# Designing a minibinder for LptC

The target is the LPS export ABC transporter periplasmic protein LptC from a Saprospiraceae bacterium.

Target sequence: MIRLFYLLFCLPMVIMGCENDIAAVNELFRAFEPGVEIATDIDMLYSDSALVRVRVQGPTLVRHLDKVKPHDEFPDGLHVDFMEIDGTISSTLDAEHGDRFTRDKKVIVRDNVVLQNTKGEKLETNELIWDELKGEVYTDRFVRITKPDEIILAYGFRANQSFTEYELLKVVAKLKADEFQEELKN

Starting binder: GVYVFDEDNNLVEIKNPEPNLIPASYEEQVELIKKKLKLTDEQAKELIDYLSQFFEGYINENGQLLFAKK

This is the structural model for those sequences.
Amino acid sequence: MIRLFYLLFCLPMVIMGCENDIAAVNELFRAFEPGVEIATDIDMLYSDSALVRVRVQGPTLVRHLDKVKPHDEFPDGLHVDFMEIDGTISSTLDAEHGDRFTRDKKVIVRDNVVLQNTKGEKLETNELIWDELKGEVYTDRFVRITKPDEIILAYGFRANQSFTEYELLKVVAKLKADEFQEELKN
Amino acid sequence: GVYVFDEDNNLVEIKNPEPNLIPASYEEQVELIKKKLKLTDEQAKELIDYLSQFFEGYINENGQLLFAKK
């Protein structure tokens, strides 16, 4: 009379919450690459209980489970919000490619890299290194800094991740921003 | 407007630019800006590639590199 239906009802409840978009990412799957995990529509929030919150978003995350150098790759770009403890965004980082080396606490971002603060200052470069442990960003590459009144061209840049304090290693040109910025964007 | 790099690496407008400027080739612009700003070949090329979005490069009678706004 009371045979078995409990056993069949208790098992299926654990499967909920997996979000894998299999059909949209076939071009990102290599048929056989052991030690690789792929996720889509990434939205990851990292926090330190004392200091900062960081949000990382991107279309694709490829996790390389390499025995020697495990890392996370963002082959289709990433967006990073650097936040104050109260949740307000102090700066943002955008790039077309990223590699996060979790043991080293470093992220290398490349291609159309844009770092912006809330004061209307923008840094553009082809490569930027984010040291997560120190909360710093830096590059030895060519950089363009756009400020409300000025564009600065330089080689080498170092800043805090909130982009409130920065150094330029070799300034090569300064341009008046009001003569250049808007004429070519339209 | 017509512009030149000053000794502090500012790109500054020349108030009464010379007539009859001679167009500078890409290679001429790279060599001249490399010497003026003491850059490597790679740095000079990157700077000229950026500036060419806004300017055309010229050489005056004195061999100075000048930039005319597009």
């Amino acid at each position: 009379m009371i045979r078995l239906f409990y056993l069949l009802f208790c098992l299926p409840m654990v499967i909920m919450g997996c979000e894998n978009d299999i059909a949209a990412v076939n071009e990102l799957f290599r048929a056989f690459e052991p030690g690789v995990e792929i996720a889509t529509d990434i939205d990851m929030l990292y926090s330190d209980s004392a200091l900062v919150r960081v949000r990382v978003q991107g279309p694709t995350l490829v996790r390389h489970l390499d025995k020697v150098k495990p890392h996370d790759e963002f082959p289709d770009g990433l967006h990073v919000d650097f936040m104050e403890i109260d949740g307000t965004i102090s700066s943002t980082l955008d790039a077309e490619h990223g590699d996060r080396f979790t043991r080293d606490k470093k992220v290398i971002v490349r291609d159309n890299v844009v770092l912006q603060n809330t004061k209307g200052e923008k840094l553009e470069t082809n490569e930027l290194i984010w040291d997560e442990l120190k909360g710093e960003v830096y590059t030895d590459r060519f950089v363009r800094i756009t400020k409300p009144d000025e564009i600065i061209l330089a080689y080498g840049f170092r800043a805090n991740q909130s982009f409130t304090e920065y150094e330029l290693l070799k300034v090569v040109a300064k341009l008046k921003a009001d003569e250049f910025q808007e004429e070519l964007k339209n | 407007g017509v512009y030149v790099f000053d000794e502090d690496n500012n790109l500054v407008e020349i108030k009464n630019p010379e007539p009859n400027l001679i167009p500078a080739s890409y290679e001429e612009q790279v060599e001249l800006i490399k010497k003026k700003l003491k850059l490597t070949d790679e740095q000079a090329k990157e700077l000229i590639d950026y500036l060419s979005q806004f300017f055309e490069g010229y050489i005056n009678e004195n061999g100075q590199l000048l930039f005319a706004k597009k």

All structures here are computed rather than measured, so read every effect on binding as a prediction.

## Round 1

Q: How should binder change Glu46→Arg compare with its parent, the starting design?

A: Binding is likely comparable, so the parent stays. In the binder's second helix, Glu46 hydrogen-bonds to and rests against target Tyr155, whereas Arg46 leans on target Phe142. Contacts gained and lost elsewhere may balance out.

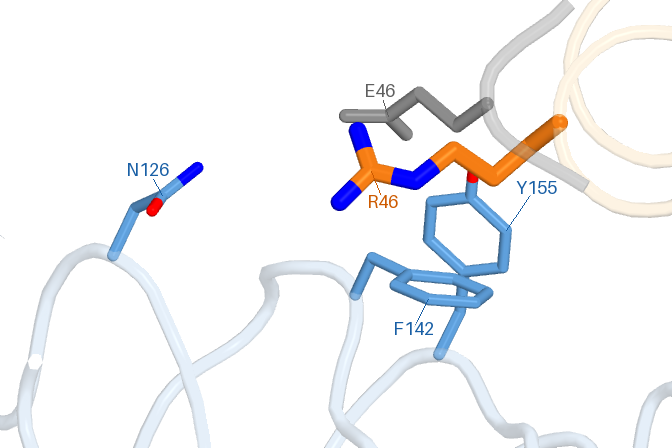
Glu46→Arg, with the old side chain gray, the new one orange, and target Asn126, Phe142 and Tyr155 blue. Each close-up shows one of several predicted models, with close polar atoms joined by dashes; the text follows the consensus of the predictions, so the two can differ.

## Round 2

Q: Would Tyr50→Glu with Leu51→Tyr be preferred over the parent?

A: No, neither design is predicted to bind better. In the parent's second helix, Tyr50 lies against target Arg144 and Leu153, and Leu51 grazes target Leu175. The variant cannot be placed reliably, leaving the tie unexplained.

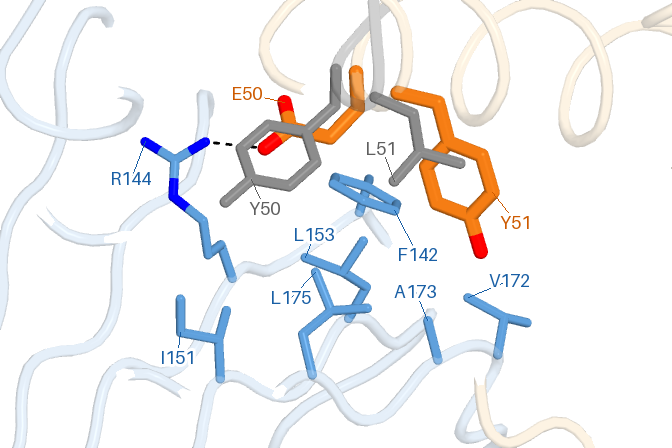
Tyr50→Glu and Leu51→Tyr near target Arg144, Leu153 and Leu175.

## Round 3

Q: What does Tyr50→Phe do to affinity?

A: It leaves predicted affinity about the same, and the parent stays. Both rings contact target Arg144 and Leu153, suggesting that the hydroxyl adds little.

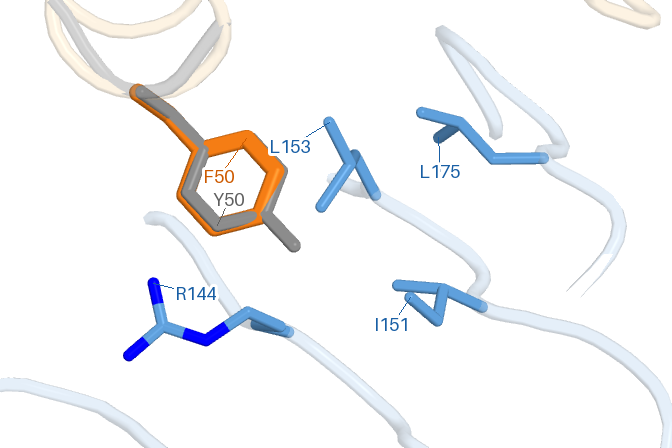
Tyr50→Phe near target Arg144 and Leu153.

## Round 4

Q: Does Asn9→Ile with Asn10→Gly strengthen the binder's hold?

A: No, modelled binding weakens. In the parent's second strand, Asn9 hydrogen-bonds to the backbone of target Val171, touches Val172 and pairs backbones with Lys174, which binder Asn10 also contacts. The variant's placement is uncertain, but isoleucine's side chain cannot hydrogen-bond, and glycine may loosen the strand.

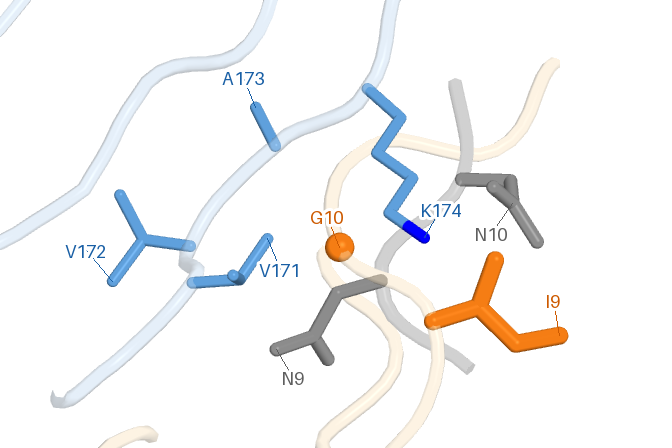
Asn9→Ile and Asn10→Gly near target Val171, Val172 and Lys174.

## Round 5

Q: Would Leu47→Gln make the binder better?

A: Probably not; it is predicted to be worse. Leu47, in the second helix, brushes target Leu153 and Ala173. Polar glutamine may suit this greasy spot poorly, though there is no dependable model of its contacts.

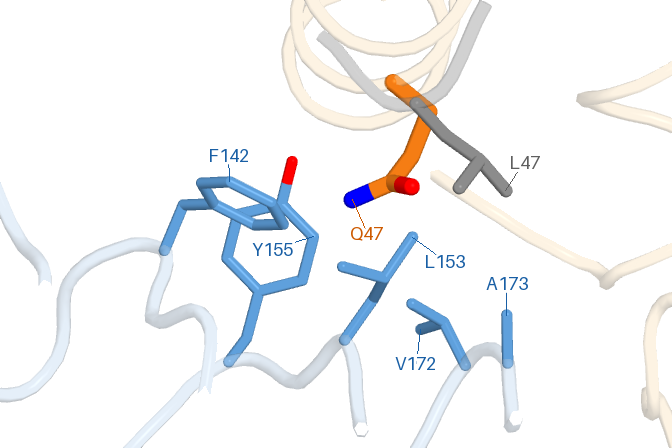
Leu47→Gln near target Leu153, Val172 and Ala173.

## Round 6

Q: What outcome is expected from Asn10→Tyr with Lys69→Ile?

A: Binding is likely improved, and this becomes the parent. Tyr10 keeps the contact with target Lys174, reaches Lys176 and hydrogen-bonds to Glu150. Its ring plausibly suits the lysines' long hydrocarbon stems.

In the fourth strand, Ile69 simply rests against target Glu183, giving up lysine's salt bridge there and its hydrogen bond to the backbone of target Glu179. Binder Tyr3 and Leu11 also gain contact with target Phe180, and binder Leu47 with target Val172. Neither change can be credited alone.

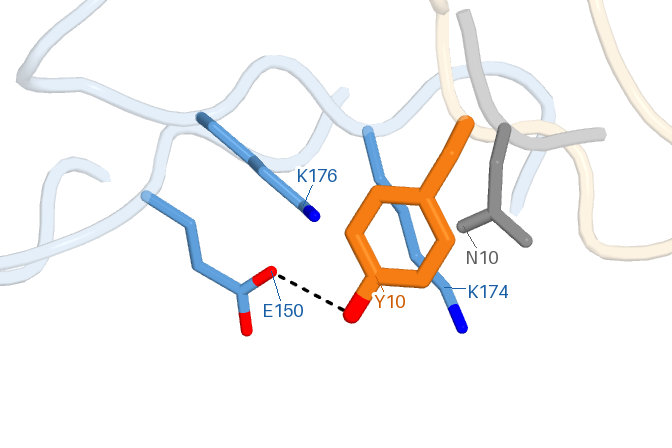
Asn10→Tyr near target Glu150, Lys174 and Lys176.

## Round 7

Q: Would Asn9→Asp be preferred over the new parent?

A: No, the parent is predicted to bind better. The variant has no reliable placement. Aspartate lacks asparagine's amide donor, so it probably forfeits the hydrogen bond to the backbone of target Val171.

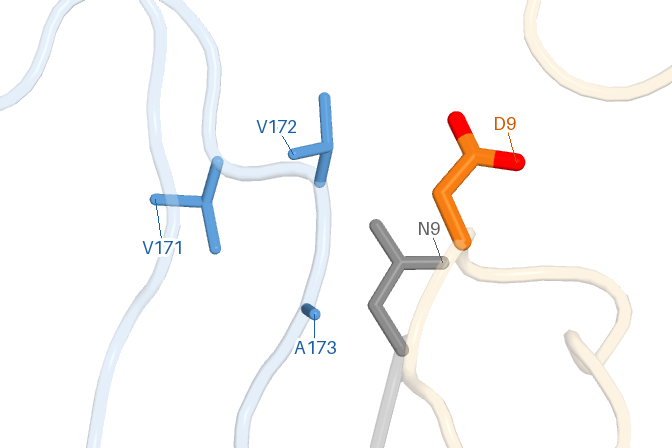
Asn9→Asp near target Val171, Val172 and Ala173.

## Round 8

Q: What does Asn9→Asp with Ile69→Leu do to affinity?

A: It reduces predicted affinity. Asp9 still pairs backbones with target Lys174 but loses Val171 and Val172. Leu69 touches target Phe180 instead of Glu183, while binder Leu11 loses that ring. Round 7 suggests that Asp9 could account for the decline.

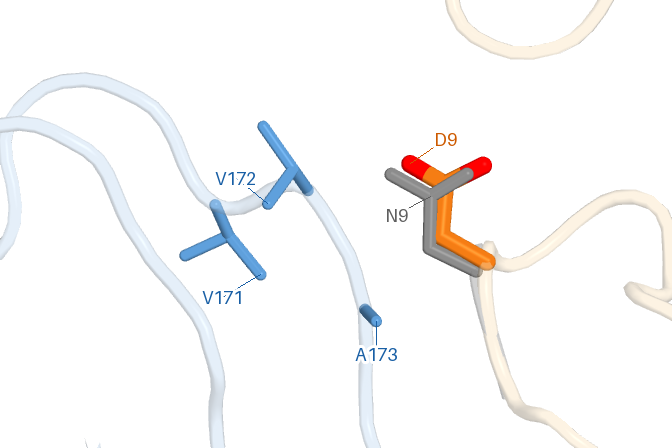
Asn9→Asp beside target Val171, Val172 and Ala173.

## Round 9

Q: Does Asn9→Asp with Glu56→Asp tighten the binder's grip?

A: No, computed binding gets weaker, and the bound arrangement is uncertain. Glu56, in the third strand, has no consistent target contact in the parent, so Asp9 is again the likelier cause.

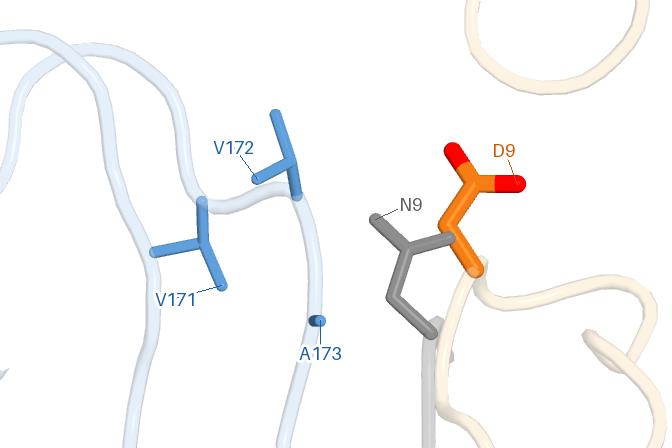
Asn9→Asp, overlaid on the parent's pose, near target Val171, Val172 and Ala173.

## Round 10

Q: Would Leu37→Lys make the binder better?

A: Probably, yes: the predicted gain is large, and this becomes the parent. Leu37, in the first helix, lies against target Val172. Lys37 keeps that contact and hydrogen-bonds to the valine's backbone, while its own backbone bonds to target Lys170. Lysine seems to fit because it combines a greasy stem with a hydrogen-bonding tip. Binder Asn9 also settles against target Val171, and binder Phe55 against target Leu175, though binder Glu46 leaves target Phe142.

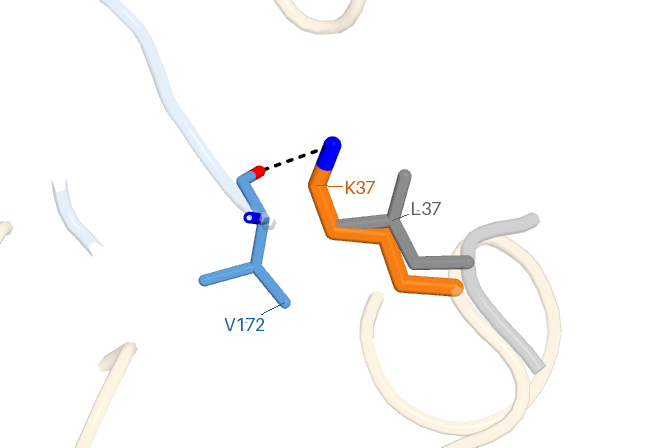
Leu37→Lys near target Val172.

## Round 11

Q: How should Phe5→Met compare with this parent?

A: Binding is likely impaired. Both side chains reach from the first strand to target Ala173. Elsewhere, binder Asn9 gains contact with that alanine and binder Phe54 loses target Glu183. These shifts do not clearly explain the decline.

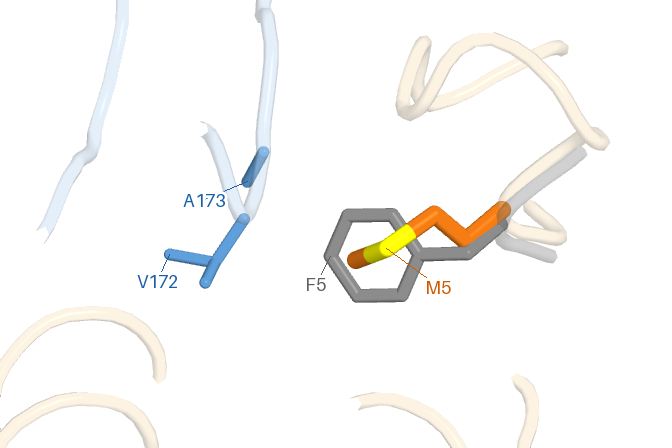
Phe5→Met near target Val172 and Ala173.

## Round 12

Q: Would Asp8→Gly be preferred for engaging the target?

A: No, the parent is expected to bind better. Either loop residue only skims target Lys174, so contacts offer no explanation. Glycine might make the loop before binder Asn9 too flexible.

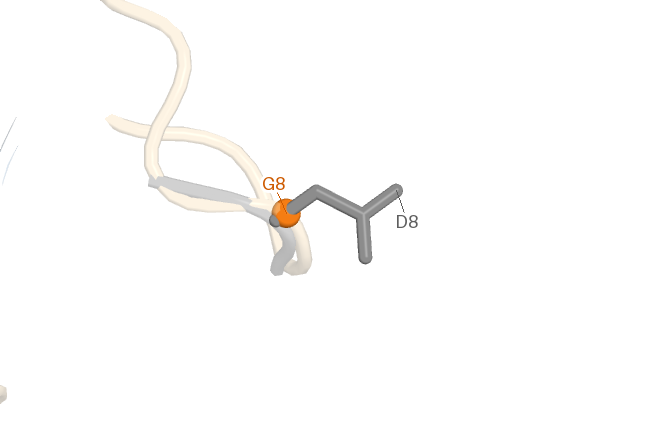
Asp8→Gly, with no target residue near enough to draw.

## Round 13

Q: What does Lys38→Leu with Phe55→Tyr do to affinity?

A: It lowers predicted affinity. Loop residue 38 keeps its backbone hydrogen bond to target Lys170. In the third strand, Tyr55 trades phenylalanine's contacts with target Leu175 and Phe180 for a hydrogen bond to Gln181, perhaps because its hydroxyl suits that oily patch poorly. Binder Tyr10, Leu11 and Leu39 also lose contacts. Either change could be responsible.

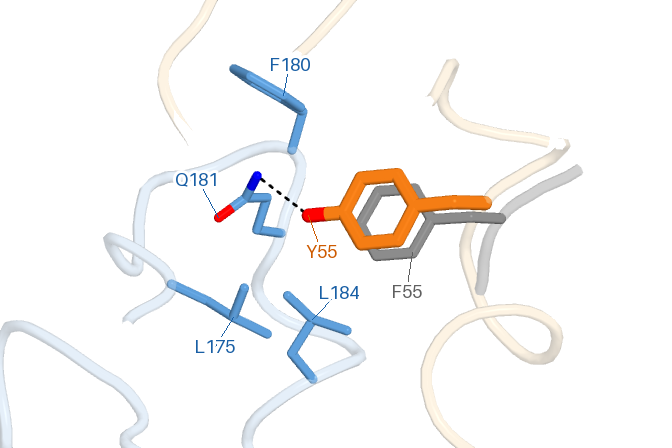
Phe55→Tyr near target Leu175, Phe180 and Gln181.

## Round 14

Q: Does Asn9→Gly with Tyr10→Asn strengthen binding?

A: No, predicted binding gets far weaker. Both positions still engage target Lys174, but Gly9 loses target Val171 and Val172, and Asn10 loses target Glu150 and Lys176. Binder Leu39 and Phe54 shed contacts too. Backbone pairing apparently needs support from the side chains.

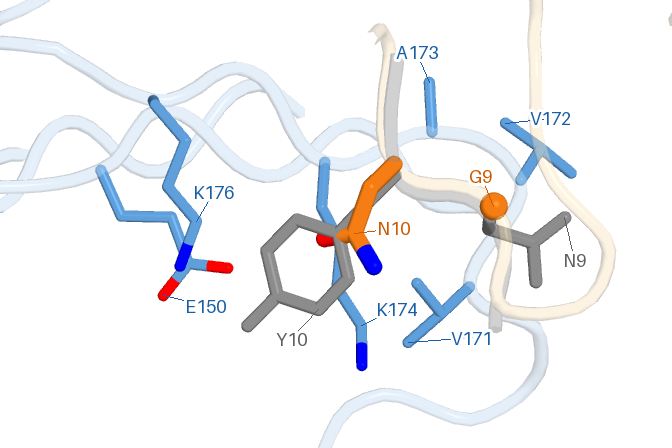
Asn9→Gly and Tyr10→Asn near target Glu150, Val171, Lys174 and Lys176.

## Round 15

Q: Would Lys38→Ile with Leu51→Val improve the binder?

A: Probably not; the prediction is worse. Ile38 retains the backbone hydrogen bond to target Lys170, the shorter Val51 loses a glancing contact with target Leu153, and binder Leu39 leaves target Tyr155. The two changes' effects cannot be separated.

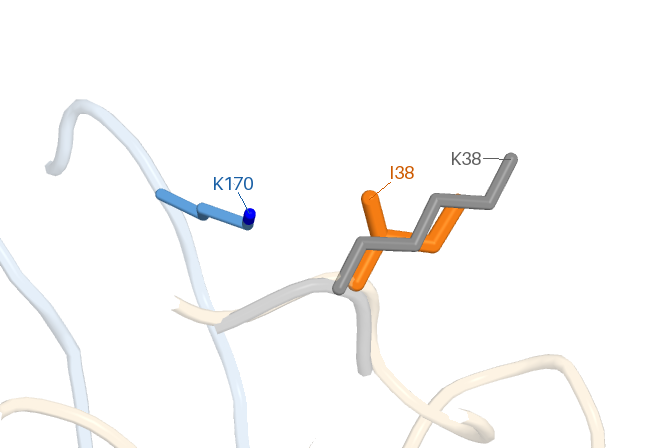
Lys38→Ile near target Lys170.

## Round 16

Q: What outcome is expected from Leu11→Met with Phe55→Tyr?

A: Binding is likely impaired. Met11, in the second strand, preserves backbone pairing with target Lys174 and contact with Leu175 but loses Phe180. Tyr55 loses target Leu175 and only grazes Phe180. Binder Tyr3 also leaves that ring, and binder Tyr10 and Phe54 lose contacts. Poorer coverage of target Phe180 is a plausible cause.

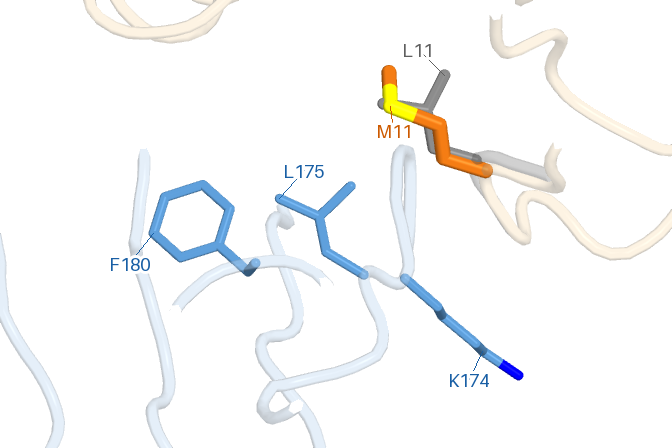
Leu11→Met near target Lys174, Leu175 and Phe180.

## Round 17

Q: Would Lys37→Arg be preferred over the parent?

A: No, the parent is predicted to bind far better. Arg37 still hydrogen-bonds to the backbone of target Val172, but no longer nestles against it or bonds to target Lys170. Binder Asn9 and Leu39 also lose packing. Charge and that remaining bond seem insufficient, and arginine's broad tip may fit poorly.

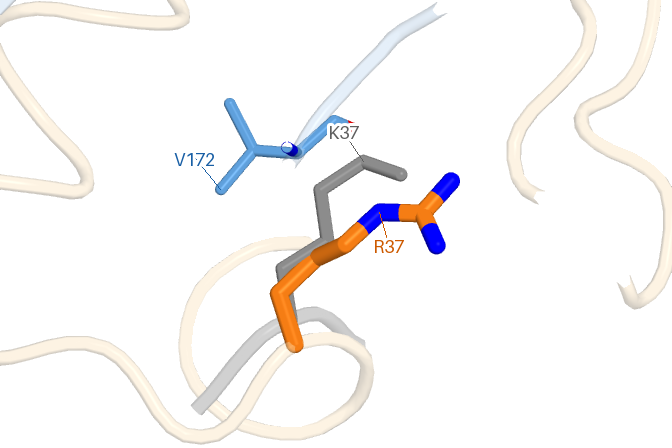
Lys37→Arg near target Val172.

## What the target wants

The best design comes from round 10. It carries Asn10→Tyr, Leu37→Lys and Lys69→Ile, and is predicted to bind far better than the start.

Final binder: GVYVFDEDNYLVEIKNPEPNLIPASYEEQVELIKKKKKLTDEQAKELIDYLSQFFEGYINENGQLLFAIK

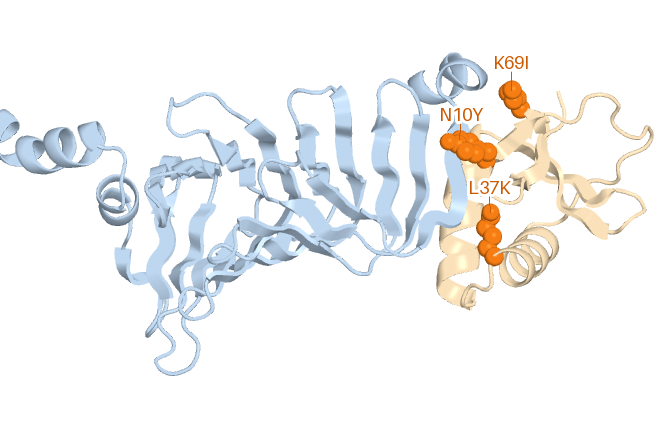
The final complex, with the target pale blue, the binder pale orange and the changed side chains as orange spheres.

The predictions favor a binder strand that pairs with target Lys174 through positions 9 and 11. Nearby, they favor Asn9 and Lys37, which both pack against the target's Val171–Val172 stretch and hydrogen-bond to its backbone. Tyr10 and Ile69 are favored as a pair.

The modelled interface also rests on hydrophobic and aromatic binder side chains: Phe5 against target Ala173, Leu47 against target Val172, a ring at 50 against target Arg144 and Leu153, and Tyr3, Leu11, Phe55 and Ile69 around target Phe180.

The predictions argue against Met5, Gly8, Asp9, Arg37 and Gln47 in the binder. Tyr55, branched hydrophobic residues at 38 and other replacements for Asn9 also look unfavorable, though they appear only alongside other changes.